# Nanobody variants against an Aeromonas DUF2314 protein

The target is a DUF2314 domain-containing protein from Aeromonas.

Target sequence: MKPYKLTNAEEKAAAFPNTFKLPDAEARASLGPGIYAKLGFEPCIENCPTERMWVLVLNRLEGQPYLYEGILKNDPEFFPPEMLSCYDVVHFSPEHILDILRP

Starting nanobody, numbered sequentially along the chain: EVQLVESGGGVVQPGRSLRLSCAASGFTISSSDMHWVRQAPGKGLEWIGNIISKGNTYYNPSLKSLVTISRDDSTNTLYLQMNSLRAEDTAIYYCARDSESQLRLLYWGKGTLVTVSS

Backbone model:
């Protein structure tokens, strides 16, 4: 069991369409190595806040349940290091992407 | 002040190898994640790979078999080894410093031009 789940940004935007905006679906589906994606990390602990952090995309995956593989680029504030640390591998898909930062 | 100075570019024949250097000053290179990025004429930026502070390397999968990133902590220098060069490798090559607090505002060198031409 992972120590977190990722916020489904698409579901959040659908629930709040006038106030919550995402990058275009095409943009979220077309990331490549060296691009940063912002994800919401929800700790699997009650009353712990979601932490929005950046992931450096390393690879697009094929035959996998997730489209992207990357490494976390922030030190988590609300996760102990043994649960989630900077440079940990993160797998995610376009529906998890809150924002995109290109170099 | 942080400075990054790339060198080692020039004109090279297809099939040859080339090593680029990036001399860093104003910080200890092993304390940061360091990247190589290139830009071919008329194209966008293409990420080549990085070396993180712990020493692990990560590469763009399309280039993984052709490039190696290393650093020499005693000379505070980052390296990019490129093998089996082709015309499509013609580009300006930049080294860049990644900071957790300023991900988009990486410190960049001015670049070094590599031209692969017969």
């Amino acid at each position: 069991m992972k120590p977190y789940k990722l916020t489904n940004a698409e579901e959040k935007a659908a629930a709040f369409p006038n106030t919550f905006k995402l990058p275009d679906a095409e943009a979220r589906a077309s990331l490549g190595p060296g691009i940063y994606a912002k994800l919401g990390f929800e700790p699997c602990i009650e009353n712990c806040p979601t932490e929005r952090m950046w992931v450096l995309v390393l690879n697009r995956l094929e035959g996998q349940p997730y489209l992207y593989e990357g490494i976390l680029k922030n030190d988590p504030e609300f996760f102990p290091p043994e649960m989630l640390s900077c440079y940990d591998v993160v797998h995610f898909s376009p529906e998890h992407i809150l924002d995109i930062l290109r170099p | 002040e942080v400075q990054l100075v790339e060198s080692g570019g020039g004109v090279v024949q297809p099939g040859r190898s080339l090593r680029l250097s990036c001399a860093a000053s104003g910080f200890t290179i092993s304390s940061s994640d360091m990247h190589w990025v290139r830009q071919a004429p008329g194209k966008g930026l293409e990420w080549i790979g990085n070396i993180i502070s712990k020493g692990n390397t990560y590469y763009n999968p399309s280039l993984k078999s052709l490039v190696t990133i290393s650093r020499d902590d005693s000379t505070n220098t980052l390296y990019l080894q490129m093998n089996s060069l082709r015309a499509e490798d013609t580009a300006i090559y930049y080294c860049a410093r990644d900071s957790e607090s300023q991900l988009r505002l990486l410190y960049w060198g001015k670049g070094t031009l590599v031209t692969v031409s017969s």

All structures and binding effects described here are computed rather than measured.

1. Y58L shrinks a tyrosine in the binder's CDR2 that rests against the target's L58 and I71. Does this mutant lose affinity? Prediction: yes, a great deal. The mutant has no reliable pose, so its new contacts are unknown. Leucine is hydrophobic too, but it probably cannot cover those two strand residues as a broad, flat ring does. The starting design remains the incumbent, the best so far.

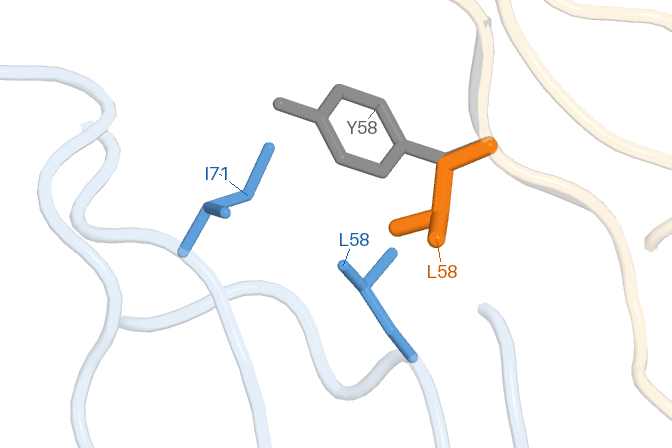
Y58L laid onto the earlier pose, with the old side chain in gray, the new one in orange and target residues L58 and I71 in blue. Throughout, dashed lines are the polar contacts of just the one model drawn; only those that persist from model to model count as bonds in the text.

2. I52K+E100T changes a CDR2 isoleucine lying against the target's Y87 and a CDR3 glutamate that grazes its N74. Does the mutant bind less well than the incumbent? Prediction: yes, less well. Its position on the target is uncertain. A charged lysine may be a poor replacement for a hydrocarbon beside an aromatic ring, though either substitution could be responsible.

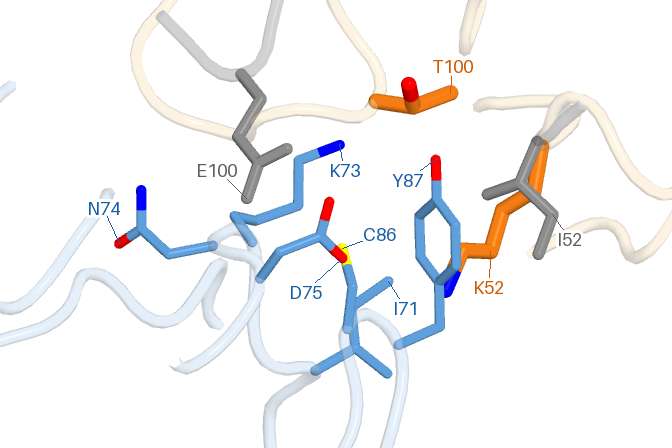
I52K+E100T laid onto the earlier pose, near target residues including N74 and Y87.

3. D98Y replaces a CDR3 aspartate that forms a salt bridge with the target's K73 and a hydrogen bond with its Y36. Judge this mutant: does binding drop? Prediction: yes, it drops steeply. No dependable complex emerges. Tyrosine removes the negative charge that pairs with the lysine, and its ring may also crowd the site.

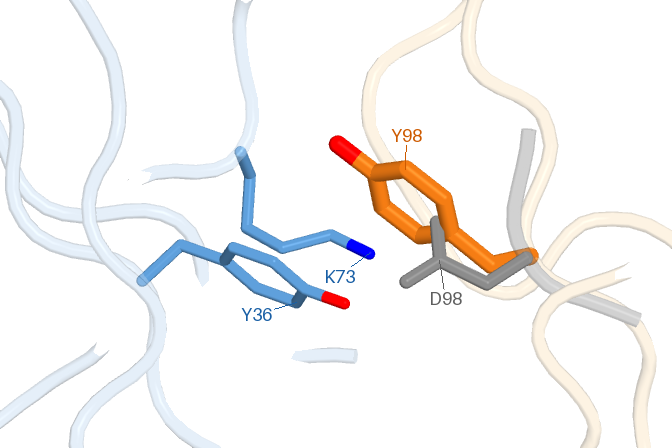
D98Y with target residues Y36 and K73.

4. D33G+R104Q removes a CDR1 side chain that makes a salt bridge to the target's K73 and both hydrogen-bonds to and leans on its Y87. It also replaces a CDR3 arginine that brushes the target's L101. Does the nanobody bind better? Prediction: no, worse. The pose is unresolved. Losing the aspartate's contacts is the likelier cause, but the two substitutions are not tested apart.

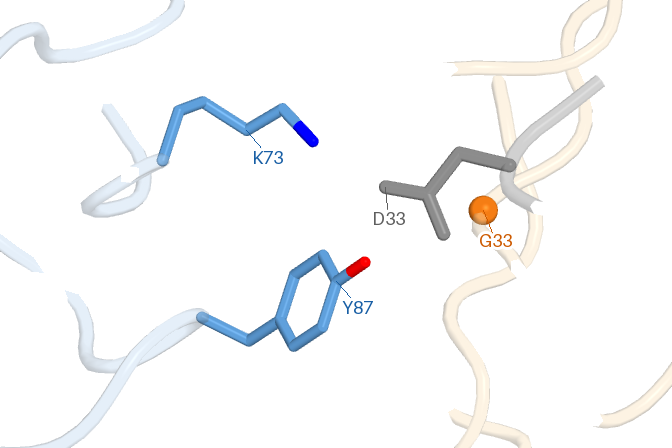
D33G with target residues K73 and Y87.

5. D98N puts a neutral amide in place of the aspartate that engages the target's Y36 and K73. After this substitution, does binding go down? Prediction: yes, it goes down. The mutant cannot be placed with confidence. Asparagine has nearly the same shape and can still form hydrogen bonds, so the charge itself appears to matter. The larger loss with tyrosine suggests that bulk adds a further cost.

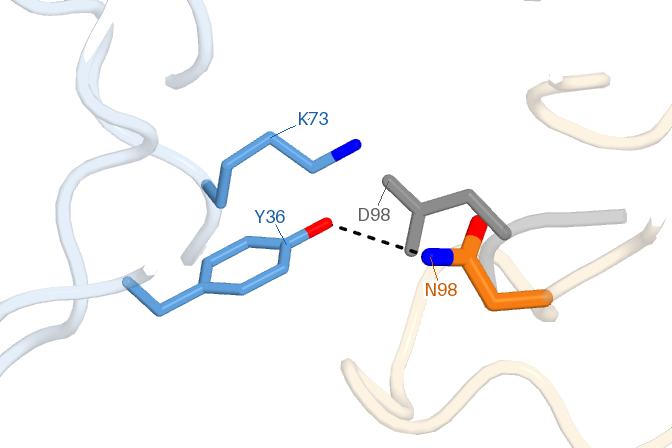
D98N with target residues Y36 and K73.

6. N56K+L103F+R104W alters a CDR2 asparagine with no lasting target contact and two CDR3 neighbors. The binder's L103 sits against the target's Y36, W54 and K73, while R104 only skims the target's L101. Does this mutant lose affinity? Prediction: no, it gains affinity and becomes the incumbent. W104 now covers all four of those target residues, and neither F103 nor K56 keeps a consistent contact. Tryptophan looks well suited to this partly aromatic patch, but contacts alone cannot divide the credit among three substitutions.

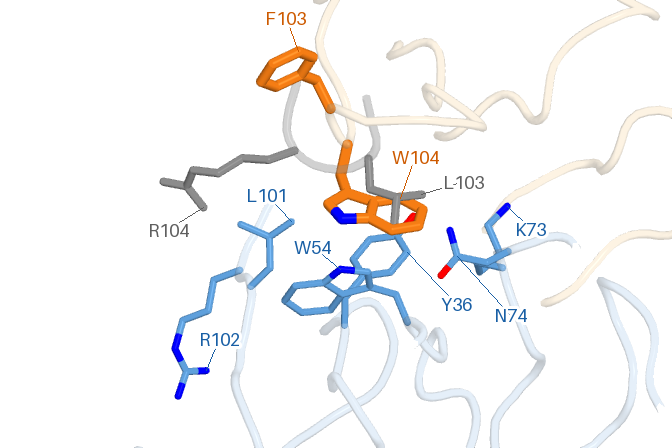
L103F+R104W with target residues including Y36, W54, K73 and L101.

7. H35M+D98W changes a CDR1 histidine in light contact with the target's Y36 and L56, along with the aspartate that bonds to its Y36 and K73. Does the mutant bind less well than the new incumbent? Prediction: yes, far less well. There is no trustworthy pose to inspect. A large, uncharged tryptophan fits the pattern of earlier losses at binder position 98, although the methionine may contribute.

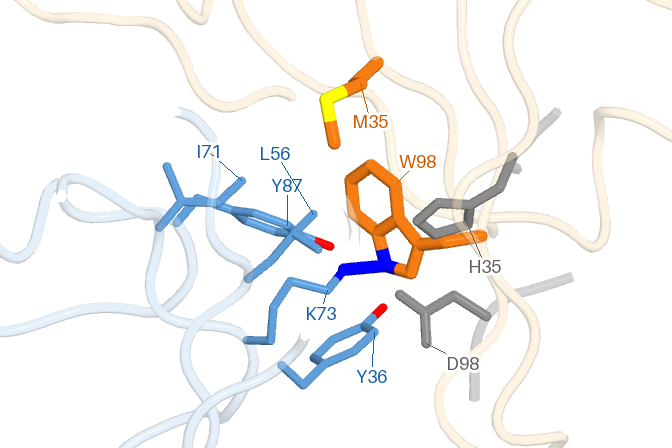
H35M+D98W with target residues including Y36, L56 and K73.

8. D33R+L105P reverses the charge of the aspartate that holds the target's K73 and Y87, and replaces a CDR3 leucine resting on its P103. Judge this pair: does binding drop? Prediction: yes, sharply. No clear binding arrangement is found. Arginine could repel the target's lysine, while proline could distort the CDR3 backbone, and either might be enough.

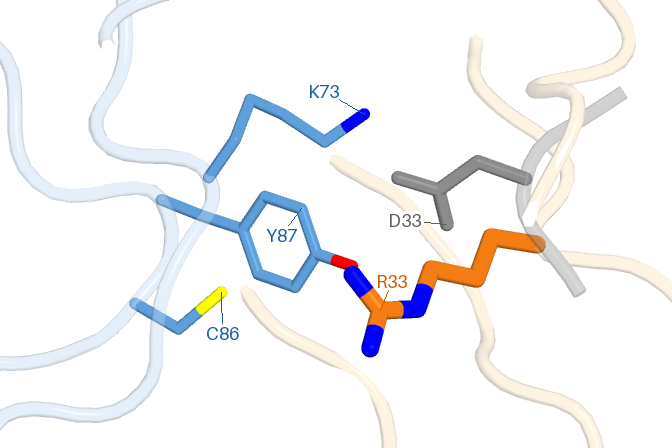
D33R with target residues K73, C86 and Y87.

9. D33Y+I52N+E100Y touches all three CDRs. The binder's D33 and I52 both meet the target's Y87, D33 also pairs with its K73, and E100 lightly contacts its K73 and N74. Does the nanobody bind better this way? Prediction: no, much worse. The new contacts cannot be read reliably. Removing a salt bridge while changing two partners of the target's Y87 plausibly undermines that part of the interface.

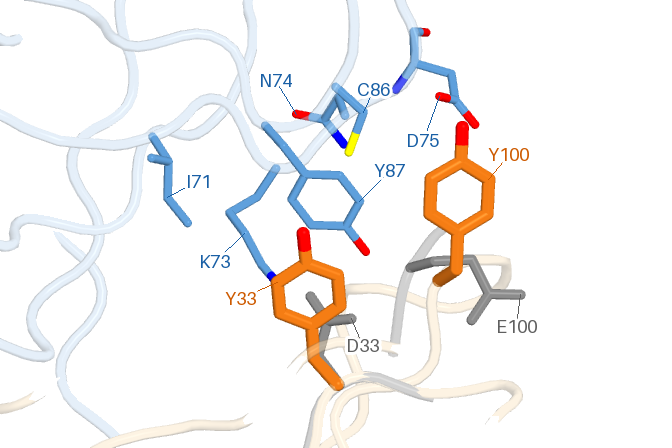
D33Y+E100Y laid onto the earlier pose, near target residues including K73, N74 and Y87.

10. K56N+W104R restores two starting residues. The binder's K56 has no regular partner, whereas W104 lies across the target's Y36, W54, K73 and L101. Does binding go down afterward? Prediction: no, it stays about level, and the incumbent keeps its place. R104 only just reaches the target's L101, but F103 now settles against its K73 and N74. This mutant is simply the start plus L103F, which suggests that the phenylalanine can supply the gain seen in mutant 6 and that the tryptophan is dispensable.

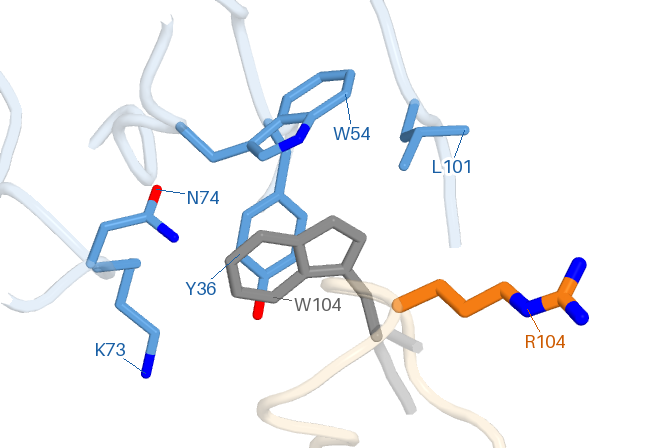
W104R with target residues Y36, W54, K73, N74 and L101.

11. I52L+D98W swaps the isoleucine beside the target's Y87 for its isomer and puts tryptophan where aspartate engages the target's Y36 and K73. Does this mutant lose affinity? Prediction: yes, the loss is large. It finds no convincing pose. Both mutants containing D98W fare badly, which points toward that shared substitution without showing that I52L is harmless.

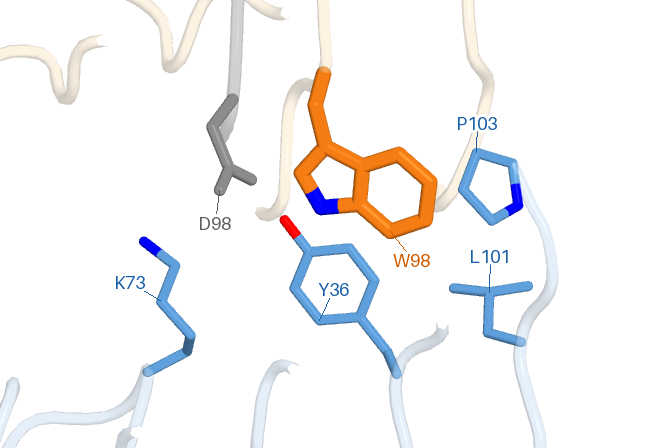
D98W with target residues Y36, K73, L101 and P103.

12. H35V+D98E+W104Q changes three binder residues around the target's Y36. H35 brushes it and the target's L56, D98 bonds to it and K73, and W104 covers it together with W54, K73 and L101. Does the mutant bind less well than the incumbent? Prediction: yes, by a wide margin. Its placement is unclear. Glutamate keeps the charge, but its extra length may misalign the carboxylate. With two other substitutions present, that remains a guess.

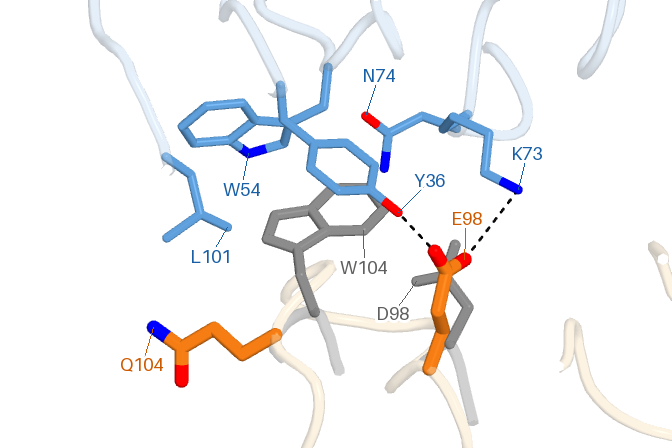
D98E+W104Q with target residues including Y36, W54, K73 and L101.

13. Y58H puts a smaller, more polar ring in place of the tyrosine lying on the target's L58 and I71. Judge this mutant: does binding drop? Prediction: yes, it drops a long way. No pose is firm enough to interpret. Taken with Y58L, the result suggests that neither a ring nor hydrophobicity is sufficient alone, and that this patch prefers tyrosine's particular size and chemistry.

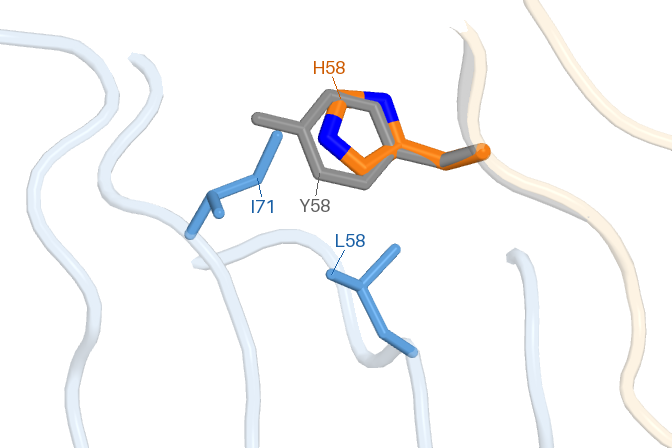
Y58H laid onto the earlier pose, beside target residues L58 and I71.

14. S53D+Y58W+Y59R reworks CDR2, where S53 grazes the target's Y87, Y58 covers its L58 and I71, and Y59 has no persistent contact. Does the nanobody bind better with these substitutions? Prediction: no, far worse. The complex is poorly defined. Tryptophan may be too large for the tyrosine's place, but the two new charges could also disturb the loop.

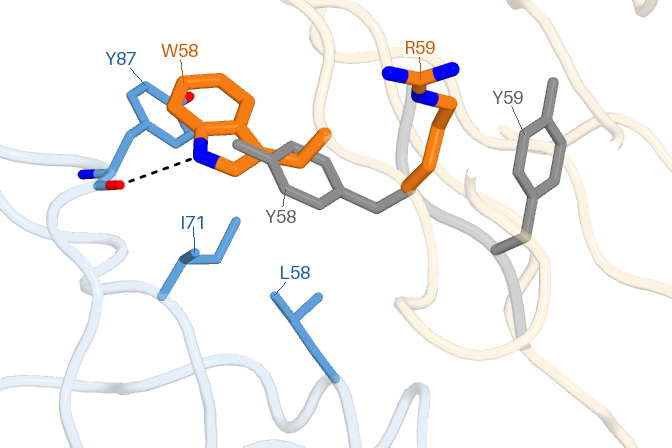
Y58W+Y59R with target residues L58, I71 and Y87.

15. I52M+S53T+Y58F changes two CDR2 residues next to the target's Y87 and takes the hydroxyl off the ring that meets its L58 and I71. After these substitutions, does binding go down? Prediction: yes, a long way down. Without a credible pose, contacts cannot explain why such conservative changes cost so much. The hydroxyl may matter, or several small changes of shape may add up.

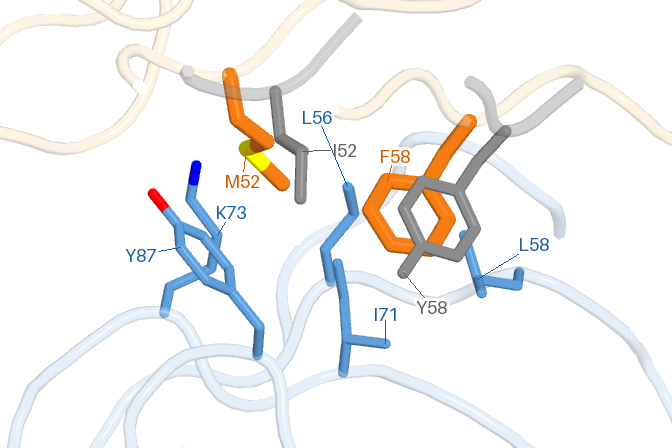
I52M+Y58F with target residues including L58, I71 and Y87.

16. D33P+S53M+Y58R replaces the aspartate bonded to the target's K73 and Y87, the serine at the edge of that Y87, and the tyrosine on the target's L58 and I71. Does this mutant lose affinity? Prediction: yes, heavily. Its binding mode is uncertain. Giving up a salt bridge while bringing a charge to a hydrophobic patch is a likely explanation, though no substitution can be singled out.

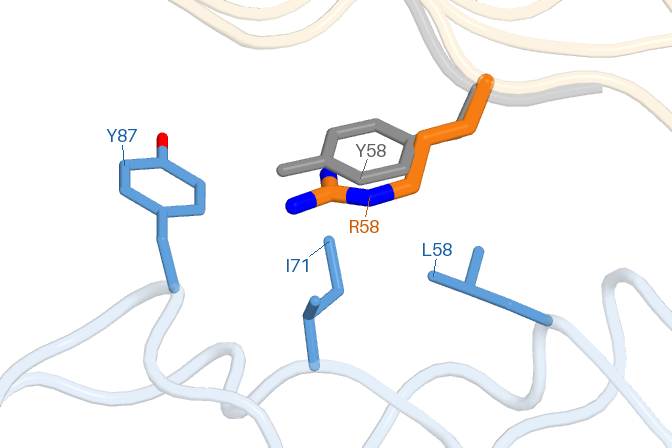
Y58R laid onto the earlier pose, with target residues L58, I71 and Y87.

17. H35L+I52F puts leucine where histidine skims the target's Y36 and L56, and phenylalanine where isoleucine meets its Y87. Does the mutant bind less well than the incumbent? Prediction: yes, much less well. No reliable structure shows why. The ring may crowd the target's Y87, or the histidine may help support the binder's loops in a way that leucine cannot.

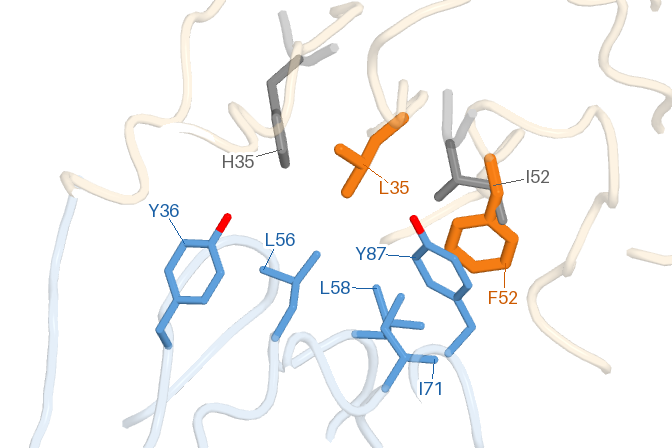
H35L+I52F with target residues including Y36, L56 and Y87.

18. W104R+L106A exchanges the tryptophan spanning the target's Y36, W54, K73 and L101, and trims a CDR3 leucine with no stable target contact. Judge this pair: does binding drop? Prediction: no, it climbs, and the mutant becomes the incumbent. R104 only brushes the target's Y36 and L101, and A106 has no regular partner, but the binder's framework residue L45 now meets the target's P103. Since W104R brings no gain alongside K56N in mutant 10, L106A is the likelier contributor, perhaps by letting CDR3 settle differently. It is not tested alone, however.

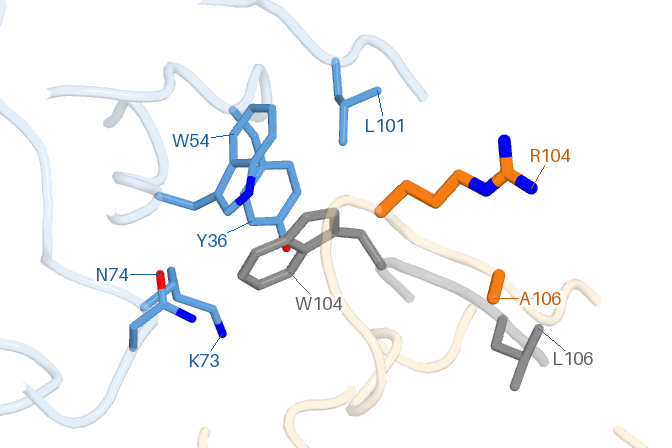
W104R+L106A with target residues including Y36, W54, K73 and L101.

19. Q102G removes the side chain of a CDR3 glutamine that makes no sustained contact with the target. Does the nanobody bind better with it? Prediction: yes, better, and the substitution is kept. G102 lightly touches the target's Y36 and K73, and the neighboring binder residue S101 gains a backbone hydrogen bond to the target's N74. Glycine's small size and backbone freedom probably let the loop come closer.

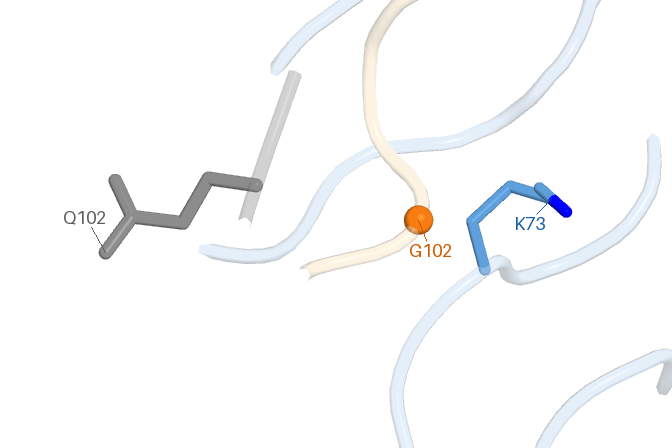
Q102G beside target residue K73, with the old binder laid onto the new pose.

Mutant 19 is the best design overall, differing from the start by N56K+Q102G+L103F+L106A. It is predicted to bind far better than the start, and its modelled interface is moderately confident.

Final sequence: EVQLVESGGGVVQPGRSLRLSCAASGFTISSSDMHWVRQAPGKGLEWIGNIISKGKTYYNPSLKSLVTISRDDSTNTLYLQMNSLRAEDTAIYYCARDSESGFRLAYWGKGTLVTVSS

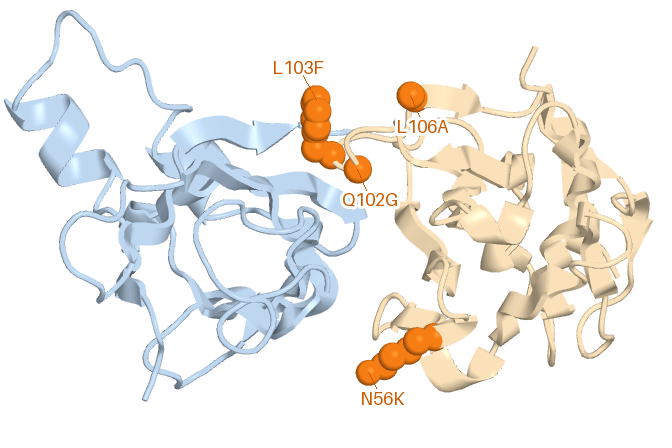
The whole final complex, with the target in pale blue, the binder in pale orange and the side chains that differ from the start as orange spheres.

So what does this target want from a binder? The predictions favor short acidic side chains around the target's K73. The binder's D33 and D98 both form salt bridges with it, and they hydrogen-bond to the target's Y87 and Y36, respectively. The case is clearest for D98, where even asparagine lowers predicted binding. Every mutant lacking D33 also fares worse, though each carries other substitutions.

In CDR2, the predictions favor tyrosine at position 58, against the target's L58 and I71. They also support keeping the binder's I52 against the target's Y87, and leaving the binder's H35 and S53 alone, although these three are only ever changed in combination. The binder's framework completes the modelled interface: W47, N60 and P61 gather around the target's P33, while L45 and W108 meet its P103. Those positions are never varied, so their preferences are untested.

The room for improvement appears to lie in CDR3. There the predictions favor glycine at 102, phenylalanine at 103, which rests on the target's W54 and L101 in the final design, and, less certainly, alanine at 106. Tryptophan at binder position 104 is optional despite its broad contacts, and lysine at 56 shows no clear benefit of its own. The changes to avoid are neutral, bulky or positive replacements for the two aspartates, and smaller substitutes for the binder's Y58.